# A nanobody against a DUF930 domain-containing protein

The target was a DUF930 domain-containing protein from Pseudomonadota, possibly a single domain of it. All structures and outcomes described here were computer predictions rather than laboratory measurements.

Target sequence: MSRRFMMAVGLGFLLAPAASAAPLEDTLAKMSPEFRAHQVCILRGLTAVRQEPALRKADRMKTSIFRPAVVEGTKLTASGGAVRAAGHWYALSFTCDLSGDWKKATSFSFVLGREIPQGDWERLGLWR

Starting nanobody: EVQLVESGGGLVQAGGSLRLSCVASGITLSDDFLAWYRQPPGNERDWVATIYDQIKKYADSVKGRFTVSRDNAKNTLYLQMNSLEPEDTATYYCWDVYDNIWGQGTLVTVSS

Computed backbone of the complex, before any changes:
Amino acid sequence: MSRRFMMAVGLGFLLAPAASAAPLEDTLAKMSPEFRAHQVCILRGLTAVRQEPALRKADRMKTSIFRPAVVEGTKLTASGGAVRAAGHWYALSFTCDLSGDWKKATSFSFVLGREIPQGDWERLGLWR
Amino acid sequence: EVQLVESGGGLVQAGGSLRLSCVASGITLSDDFLAWYRQPPGNERDWVATIYDQIKKYADSVKGRFTVSRDNAKNTLYLQMNSLEPEDTATYYCWDVYDNIWGQGTLVTVSS
């Protein structure tokens, strides 16, 4: 749920997955399958990780900070990912299963790692 | 509060150029998933361009004429629009995909 409540959303446009889903789905459908897999998994992952108290305010995720994520078939494995929550970045390892058309994540599991020192952020392409 | 504010729209003759800006406050745009959409009068919003990291993608109708870019020091997303056509007339919006936040839009009118 966005921190900002737009009037269109406040108009009860369904909260509306149709309004937010249509532009996002259209955008993702125009990308390569591998890039789409990364974005679909990031979006699912942001929701999934918020179950952890330290990650309740998770708002950004990267698949490939320490090493490239691997896509094999309909599975994305990110052994070197990261997640940002409340202005802090944490190492994150995760596995994301995708539907056959790669448009949806069917499962997401993760292991939360250590906080990434702020002195490493610029080198790793991370930001506040 | 998180806000995206577009500017740079206006009236331009066909063949002309405009550069739109989208300035973010309350968030950092670096290496984020950002998009430009446009809404022609009486029509739905259409995708124009996307930028994620160094990856840029464009709708076929604007490819070769429009360029999306980002200036992280200014926390600003740009859309350079060249060789404008009357069919490019629309309100242009920037969008922060991960936060699902839209700007208020800037009107571009291309006259023949």
């Amino acid at each position: 749920m966005s921190r900002r409540f737009m009037m269109a959303v406040g108009l009860g446009f369904l909260l509306a997955p149709a309004a937010s889903a249509a532009p996002l789905e259209d955008t993702l459908a125009k990308m390569s399958p591998e890039f789409r897999a990364h974005q679909v998994c990031i979006l699912r992952g942001l929701t999934a990780v918020r179950q952890e108290p330290a990650l309740r305010k998770a708002d950004r995720m990267k698949t490939s900070i320490f090493r490239p994520a691997v896509v094999e078939g309909t599975k994305l494995t990110a052994s070197g990912g990261a997640v940002r929550a409340a202005g802090h970045w944490y190492a994150l390892s995760f596995t994301c299963d995708l539907s056959g058309d790669w448009k949806k994540a069917t499962s997401f599991s993760f292991v939360l790692g250590r906080e990434i020192p702020q002195g490493d952020w610029e080198r790793l392409g991370l930001w506040r | 509060e998180v806000q995206l504010v577009e500017s740079g729209g206006g009236l331009v003759q066909a063949g002309g150029s405009l550069r739109l800006s989208c300035v973010a406050s309350g968030i950092t745009l670096s290496d984020d998933f950002l998009a430009w959409y446009r809404q022609p009068p009486g029509n739905e919003r259409d995708w124009v361009a996307t930028i994620y990291d160094q990856i840029k993608k464009y709708a076929d109708s604007v490819k070769g004429r429009f360029t999306v870019s980002r200036d992280n020091a200014k926390n600003t997303l740009y859309l350079q629009m060249n060789s404008l056509e009357p069919e490019d007339t629309a309100t242009y919006y920037c969008w922060d995909v991960y936060d699902n936040i839209w700007g208020q839009g800037t009107l571009v009118t291309v006259s023949s």

Residues are numbered sequentially along each chain, not by an antibody convention.

The starting design sat against a largely helical surface, using all three binding loops and part of its framework. In CDR1, T28 and D31 lay against target W127, while F33 met target T27, L28, M31 and Q39. In CDR2, Y52 and I55 rested on target F35. From CDR3, Y98 hydrogen-bonded to target Q39 and contacted I42, L43 and R60. Binder D32, D96 and D99 formed salt bridges with that arginine, and framework residues Y37, W47 and W102 lay along the target near P23 and K30.

Every mutation below is in the binder, and each mutant was made from, and compared with, the best design so far.

1. The I101->L mutant was predicted to bind about as well as the starting design. Neither side chain at this CDR3 position made lasting contact with the target. The pose shifted, and binder K57 replaced F33 against target M31. Exchanging similar hydrophobic residues at a noncontacting position apparently mattered little, and I101 was kept.

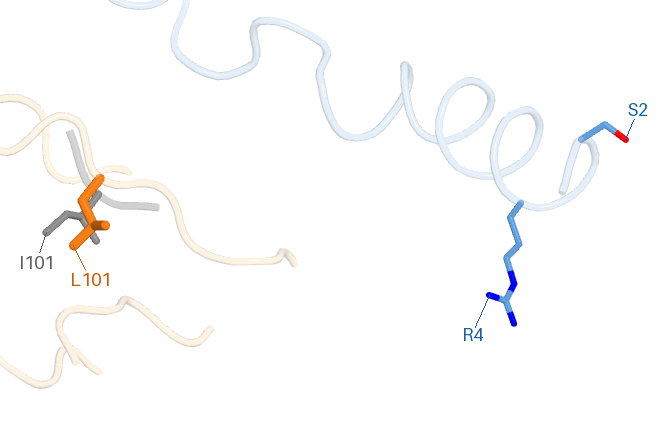
The I101->L site with target S2 and R4, showing the old side chain in gray, the new one in orange and target residues in blue, as in all close-ups. Each close-up shows one of several predicted models, with close polar atoms joined by dashes; the text follows the consensus of the predictions, so the two can differ.

2. The Y52->G + D99->Y change sharply decreased the predicted affinity. In CDR2, Y52 had covered target F35 and Q39, and in CDR3, D99 had paired with target R60. The mutant could not be placed reliably on the target and was discarded. Losing an aromatic surface, losing a charge pair, or both could have been responsible.

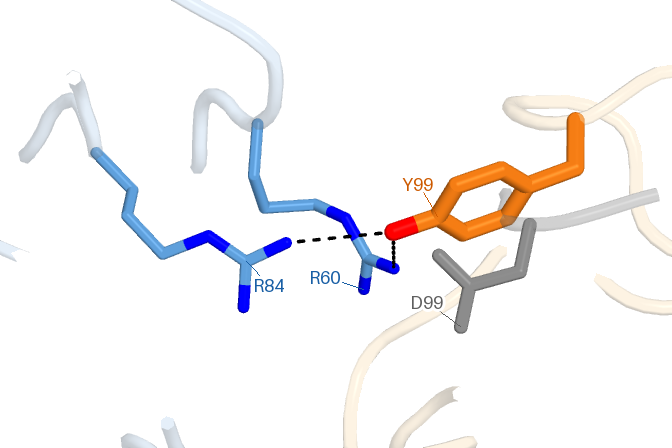
The D99->Y site with target R60 and R84.

3. Modeling suggested that, upon D31->G, the binder gained affinity. The CDR1 aspartate had leaned on target W127, whereas glycine hydrogen-bonded through its backbone to target K62. Binder F33 also gained contact with target F35, and binder K57 with target M31. Small and flexible, glycine probably let the loop settle more comfortably. This became the best design so far.

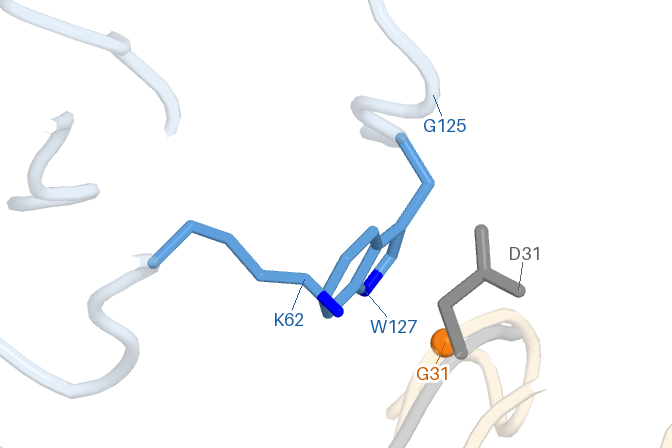
The D31->G site with target K62, G125 and W127.

4. The D32->N + D99->G mutant was expected to bind much more weakly. Both aspartates had formed salt bridges with target R60. The neutral N32 still touched the arginine, but G99 made no persistent contact. Binder F33 also left target F35, and binder T50 and K57 left target M31. Withdrawing charge from both sites was a plausible cause, although their shares could not be separated. The pair was rejected.

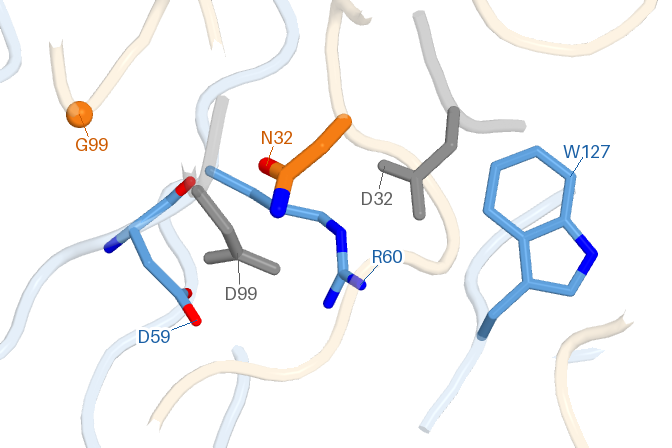
The D32->N + D99->G sites with target D59, R60 and W127.

5. The S30->D change in CDR1 increased the computed affinity. Serine and aspartate both lay against target W127 and made a backbone hydrogen bond to it, so the contacts did not explain the gain. D30 joined G31 in the best design so far.

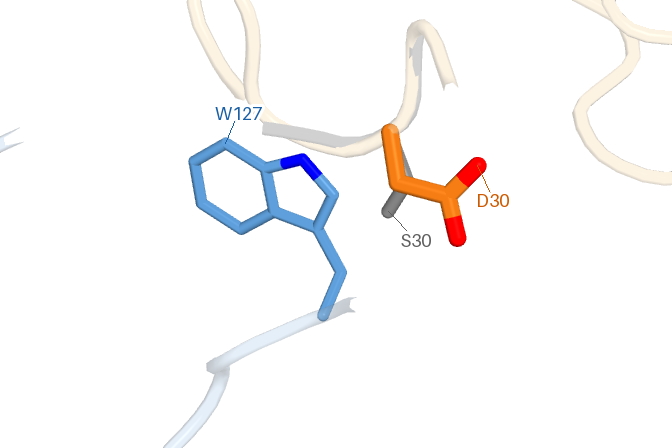
The S30->D site with target W127.

6. Upon N100->H, the modeled binder lost affinity. This CDR3 asparagine had only grazed target S20, and histidine found no regular partner. So marginal a contact hardly accounted for the decline. N100 was retained.

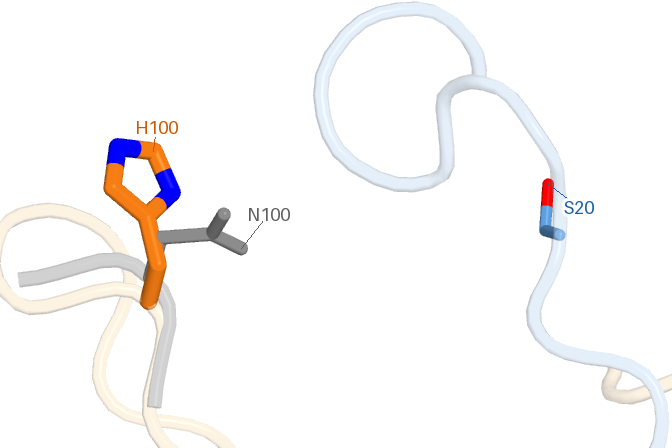
The N100->H site with target S20.

7. For the D53->N mutant, the prediction was weaker binding. D53, in CDR2, had formed a salt bridge with target K62, which the asparagine merely brushed. Binder D30 also lost its backbone hydrogen bond to target W127, and F33 replaced binder K57 against target M31. Because the amide is close in shape to aspartate, the negative charge was probably what mattered. D53 stayed.

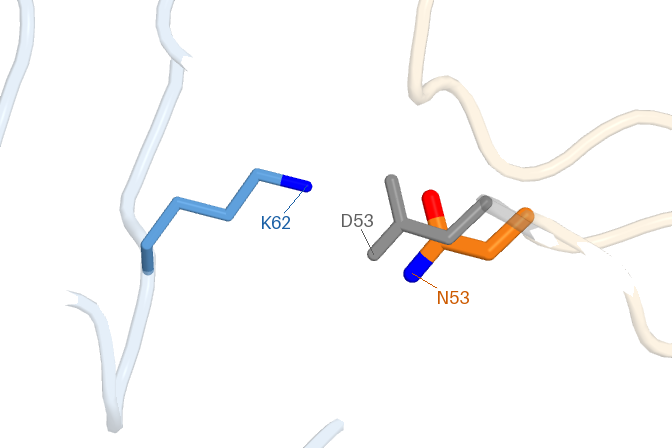
The D53->N site with target K62.

8. The G31->L change greatly reduced the predicted affinity. In the best design so far, glycine lightly touched target K62 and W127. Leucine packed against W127, but binder T28 and D30 lost their backbone hydrogen bonds to that residue, and the bridge from binder D53 to target K62 broke. The bulky side chain seemed to gain its own contact at the expense of nearby polar ones, and it was rejected.

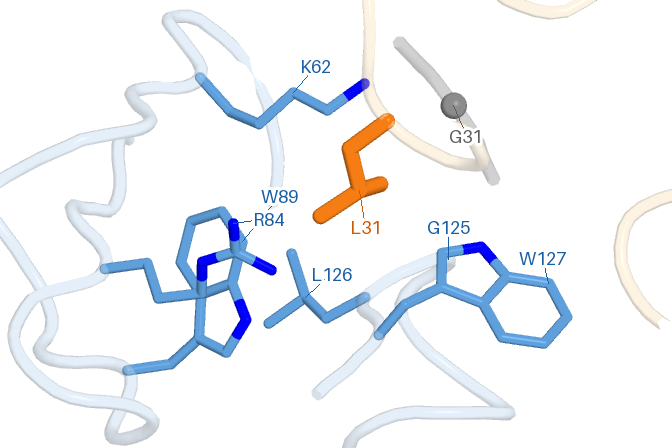
The G31->L site with target K62, R84, W89, G125, L126 and W127.

9. Modeling indicated that G31->Q also cost affinity, though less severely. Glutamine rested on target W127 in place of glycine's light contacts with W127 and K62, without the wider disruption seen with leucine. Acidic, hydrophobic and neutral polar side chains had now all fared worse than glycine, suggesting a need for small size or backbone freedom. G31 remained.

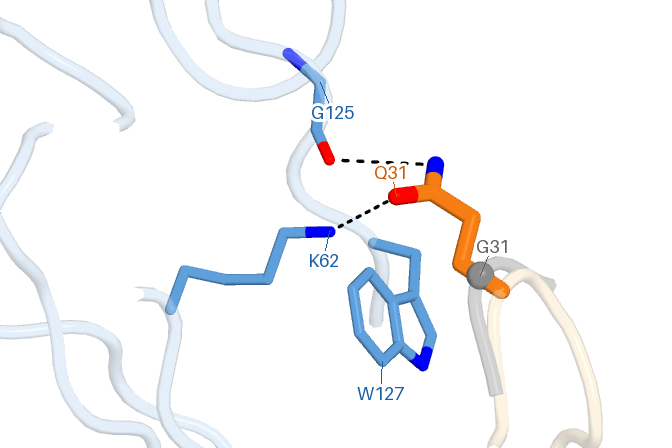
The G31->Q site with target K62, G125 and W127.

10. The K57->F mutant was predicted to bind better. In CDR2, lysine had touched only target M31, while phenylalanine spread across target M31, S32 and F35. A broad ring probably suited this largely nonpolar patch better than a charged chain, outweighing a lost hydrogen bond from binder T28 to the backbone of target R128. F57 was carried forward.

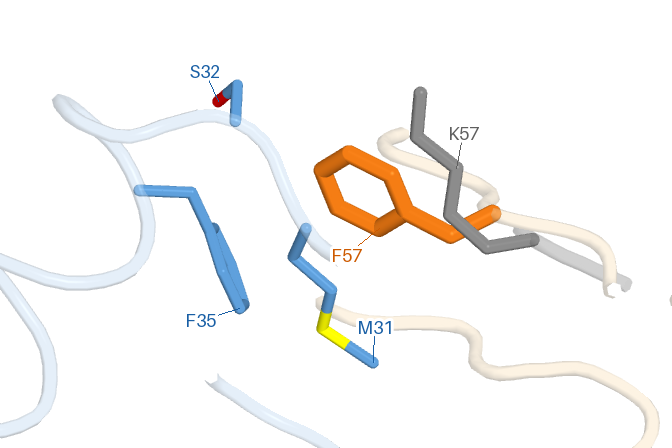
The K57->F site with target M31, S32 and F35.

11. The F57->I change lowered the computed affinity. Isoleucine preserved the contacts with target M31 and F35 but did not reach target S32, and binder T50 parted from M31. Hydrophobicity alone appeared insufficient without the reach and flat face of the ring. F57 was kept.

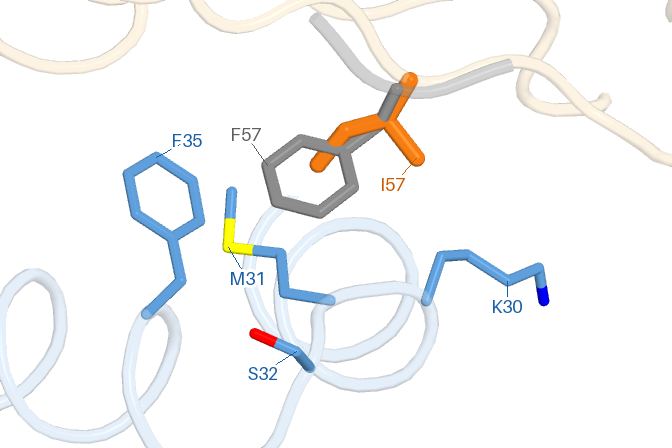
The F57->I site with target K30, M31, S32 and F35.

12. Upon D96->W + Y98->E, the binder lost much of its modeled affinity. In CDR3, D96 had paired with target R60, while Y98 had hydrogen-bonded to target Q39 and lain against I42, L43 and R60. No dependable binding pose emerged for the mutant. Tryptophan could not supply the charge, and glutamate was a poor chemical match for aliphatic neighbors, but neither could be blamed individually. Both were dropped.

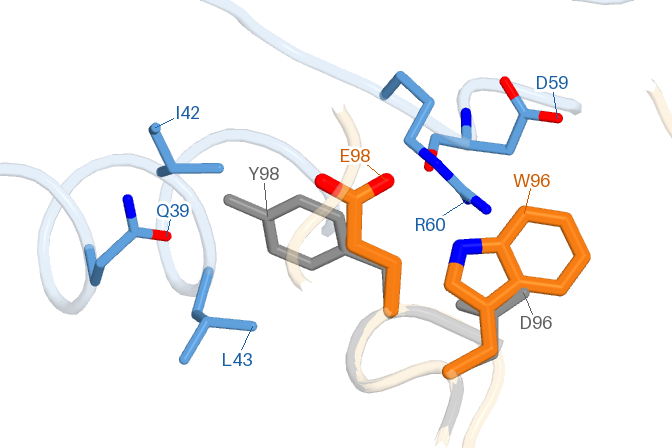
The D96->W + Y98->E mutant laid onto the earlier design's pose, with target Q39, I42, L43, D59 and R60.

13. The D99->L mutant was expected to bind less well. Leucine gave up the salt bridge with target R60 and lay against target D59 instead. The pose shifted, and binder I27, F33 and W47 gained contacts with target D59, M31 and D26, respectively. However, G31 lost its backbone hydrogen bond to target K62, F33 left target F35, and W47 left target M31. This single mutation supported a role for negative charge at position 99, consistent with the earlier double mutants. D99 was retained.

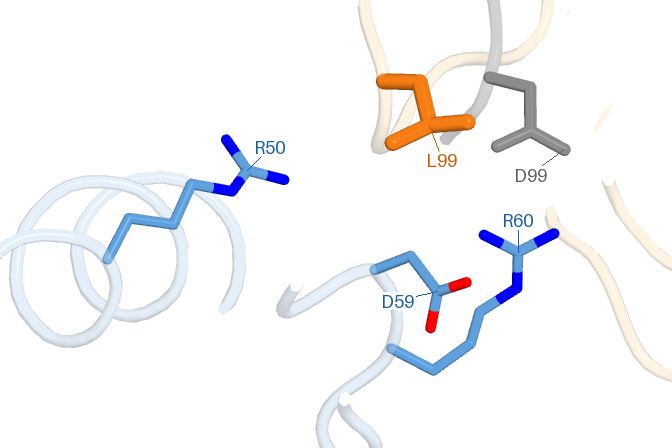
The D99->L site with target R50, D59 and R60.

14. The I55->M + Y98->D change caused a large fall in predicted affinity. I55 had rested on target F35, and Y98 had bonded to target Q39 while contacting I42, L43 and R60. The mutant had no well-defined placement and was set aside. Replacing the tyrosine with an acid had again accompanied a severe loss, making it the likelier cause, although neither mutation was tested alone.

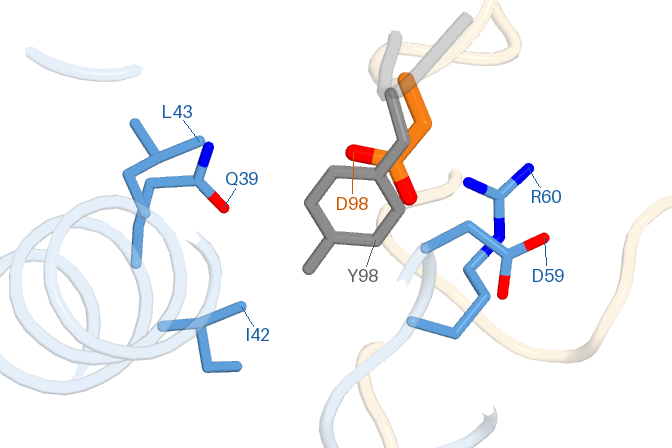
The Y98->D site with target Q39, I42, L43, D59 and R60.

15. Modeling suggested that, upon D32->S + F33->L, the binder gained affinity. D32 had contacted target W127 and formed a salt bridge with R60, which serine only skimmed. F33 had pressed on target L28, F35 and Q39, whereas leucine lightly touched target T27, L28, M31 and Q39.

The pose shifted. Binder T28 left target W127, and the backbone hydrogen bonds from D30 to target W127 and from G31 to target K62 disappeared. In exchange, binder T28 and D30 made backbone hydrogen bonds to target R60, and W47 reached target D26. The smaller side chains may together have allowed CDR1 to reseat, and the charge at position 32 was evidently dispensable in this setting. Both mutations were carried forward.

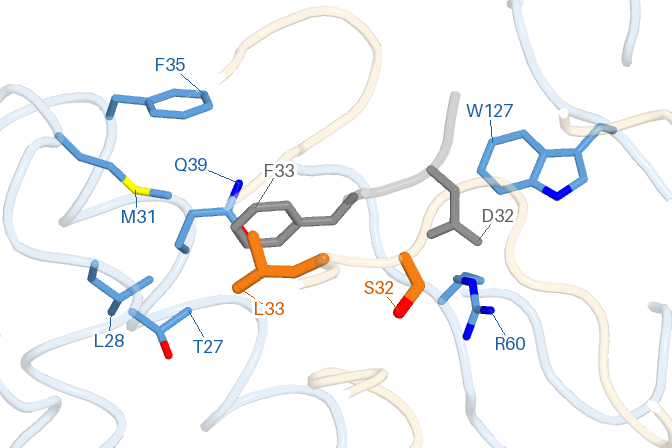
The D32->S + F33->L sites with target T27, L28, M31, F35, Q39, R60 and W127.

16. The I55->S mutant was predicted to bind about equally well. Serine, like isoleucine, lay against target F35, suggesting that this CDR2 contact did not require a large hydrophobic group. With no clear advantage to the change, I55 was kept.

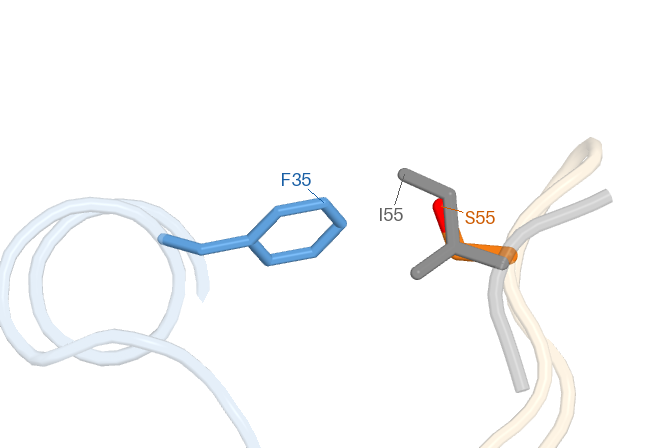
The I55->S site with target F35.

The best design overall was mutant 15, carrying S30->D + D31->G + D32->S + F33->L + K57->F. It was predicted to bind far better than the starting design, with a confidently modeled interface.

Final nanobody: EVQLVESGGGLVQAGGSLRLSCVASGITLDGSLLAWYRQPPGNERDWVATIYDQIKFYADSVKGRFTVSRDNAKNTLYLQMNSLEPEDTATYYCWDVYDNIWGQGTLVTVSS

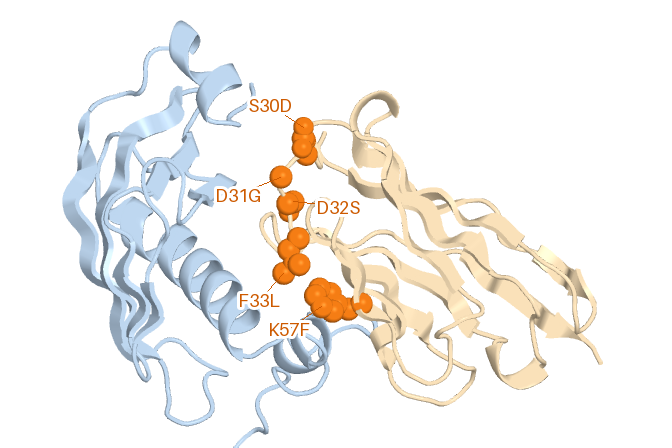
The final complex, with the target in pale blue, the binder in pale orange and side chains that differ from the start as orange spheres.

The predictions favored aromatic side chains over the target's helices. Binder F57, against target K30, M31 and F35, was the best-isolated case. Y52, against target F35 and Q39, and Y98, bonded to Q39 and packed on target I42, L43 and L46, also appeared important, though they were changed only in double mutants. Framework residues Y37 and W47 completed this surface around target T27, but were not varied.

The models also favored acids facing the target's basic residues: D53 for K62, and D99 for R60 despite the like charge of target D59 nearby. In CDR1 they preferred aspartate at 30, glycine at 31 and the smaller serine and leucine pair at 32 and 33, with T28 and D30 making backbone hydrogen bonds to target R60. Positions 55 and 101 tolerated the single substitutions tried. The predictions argued against larger side chains at 31, loss of charge at 53 or 99, a smaller aliphatic residue at 57, histidine at 100 and, less certainly, an acid in place of Y98.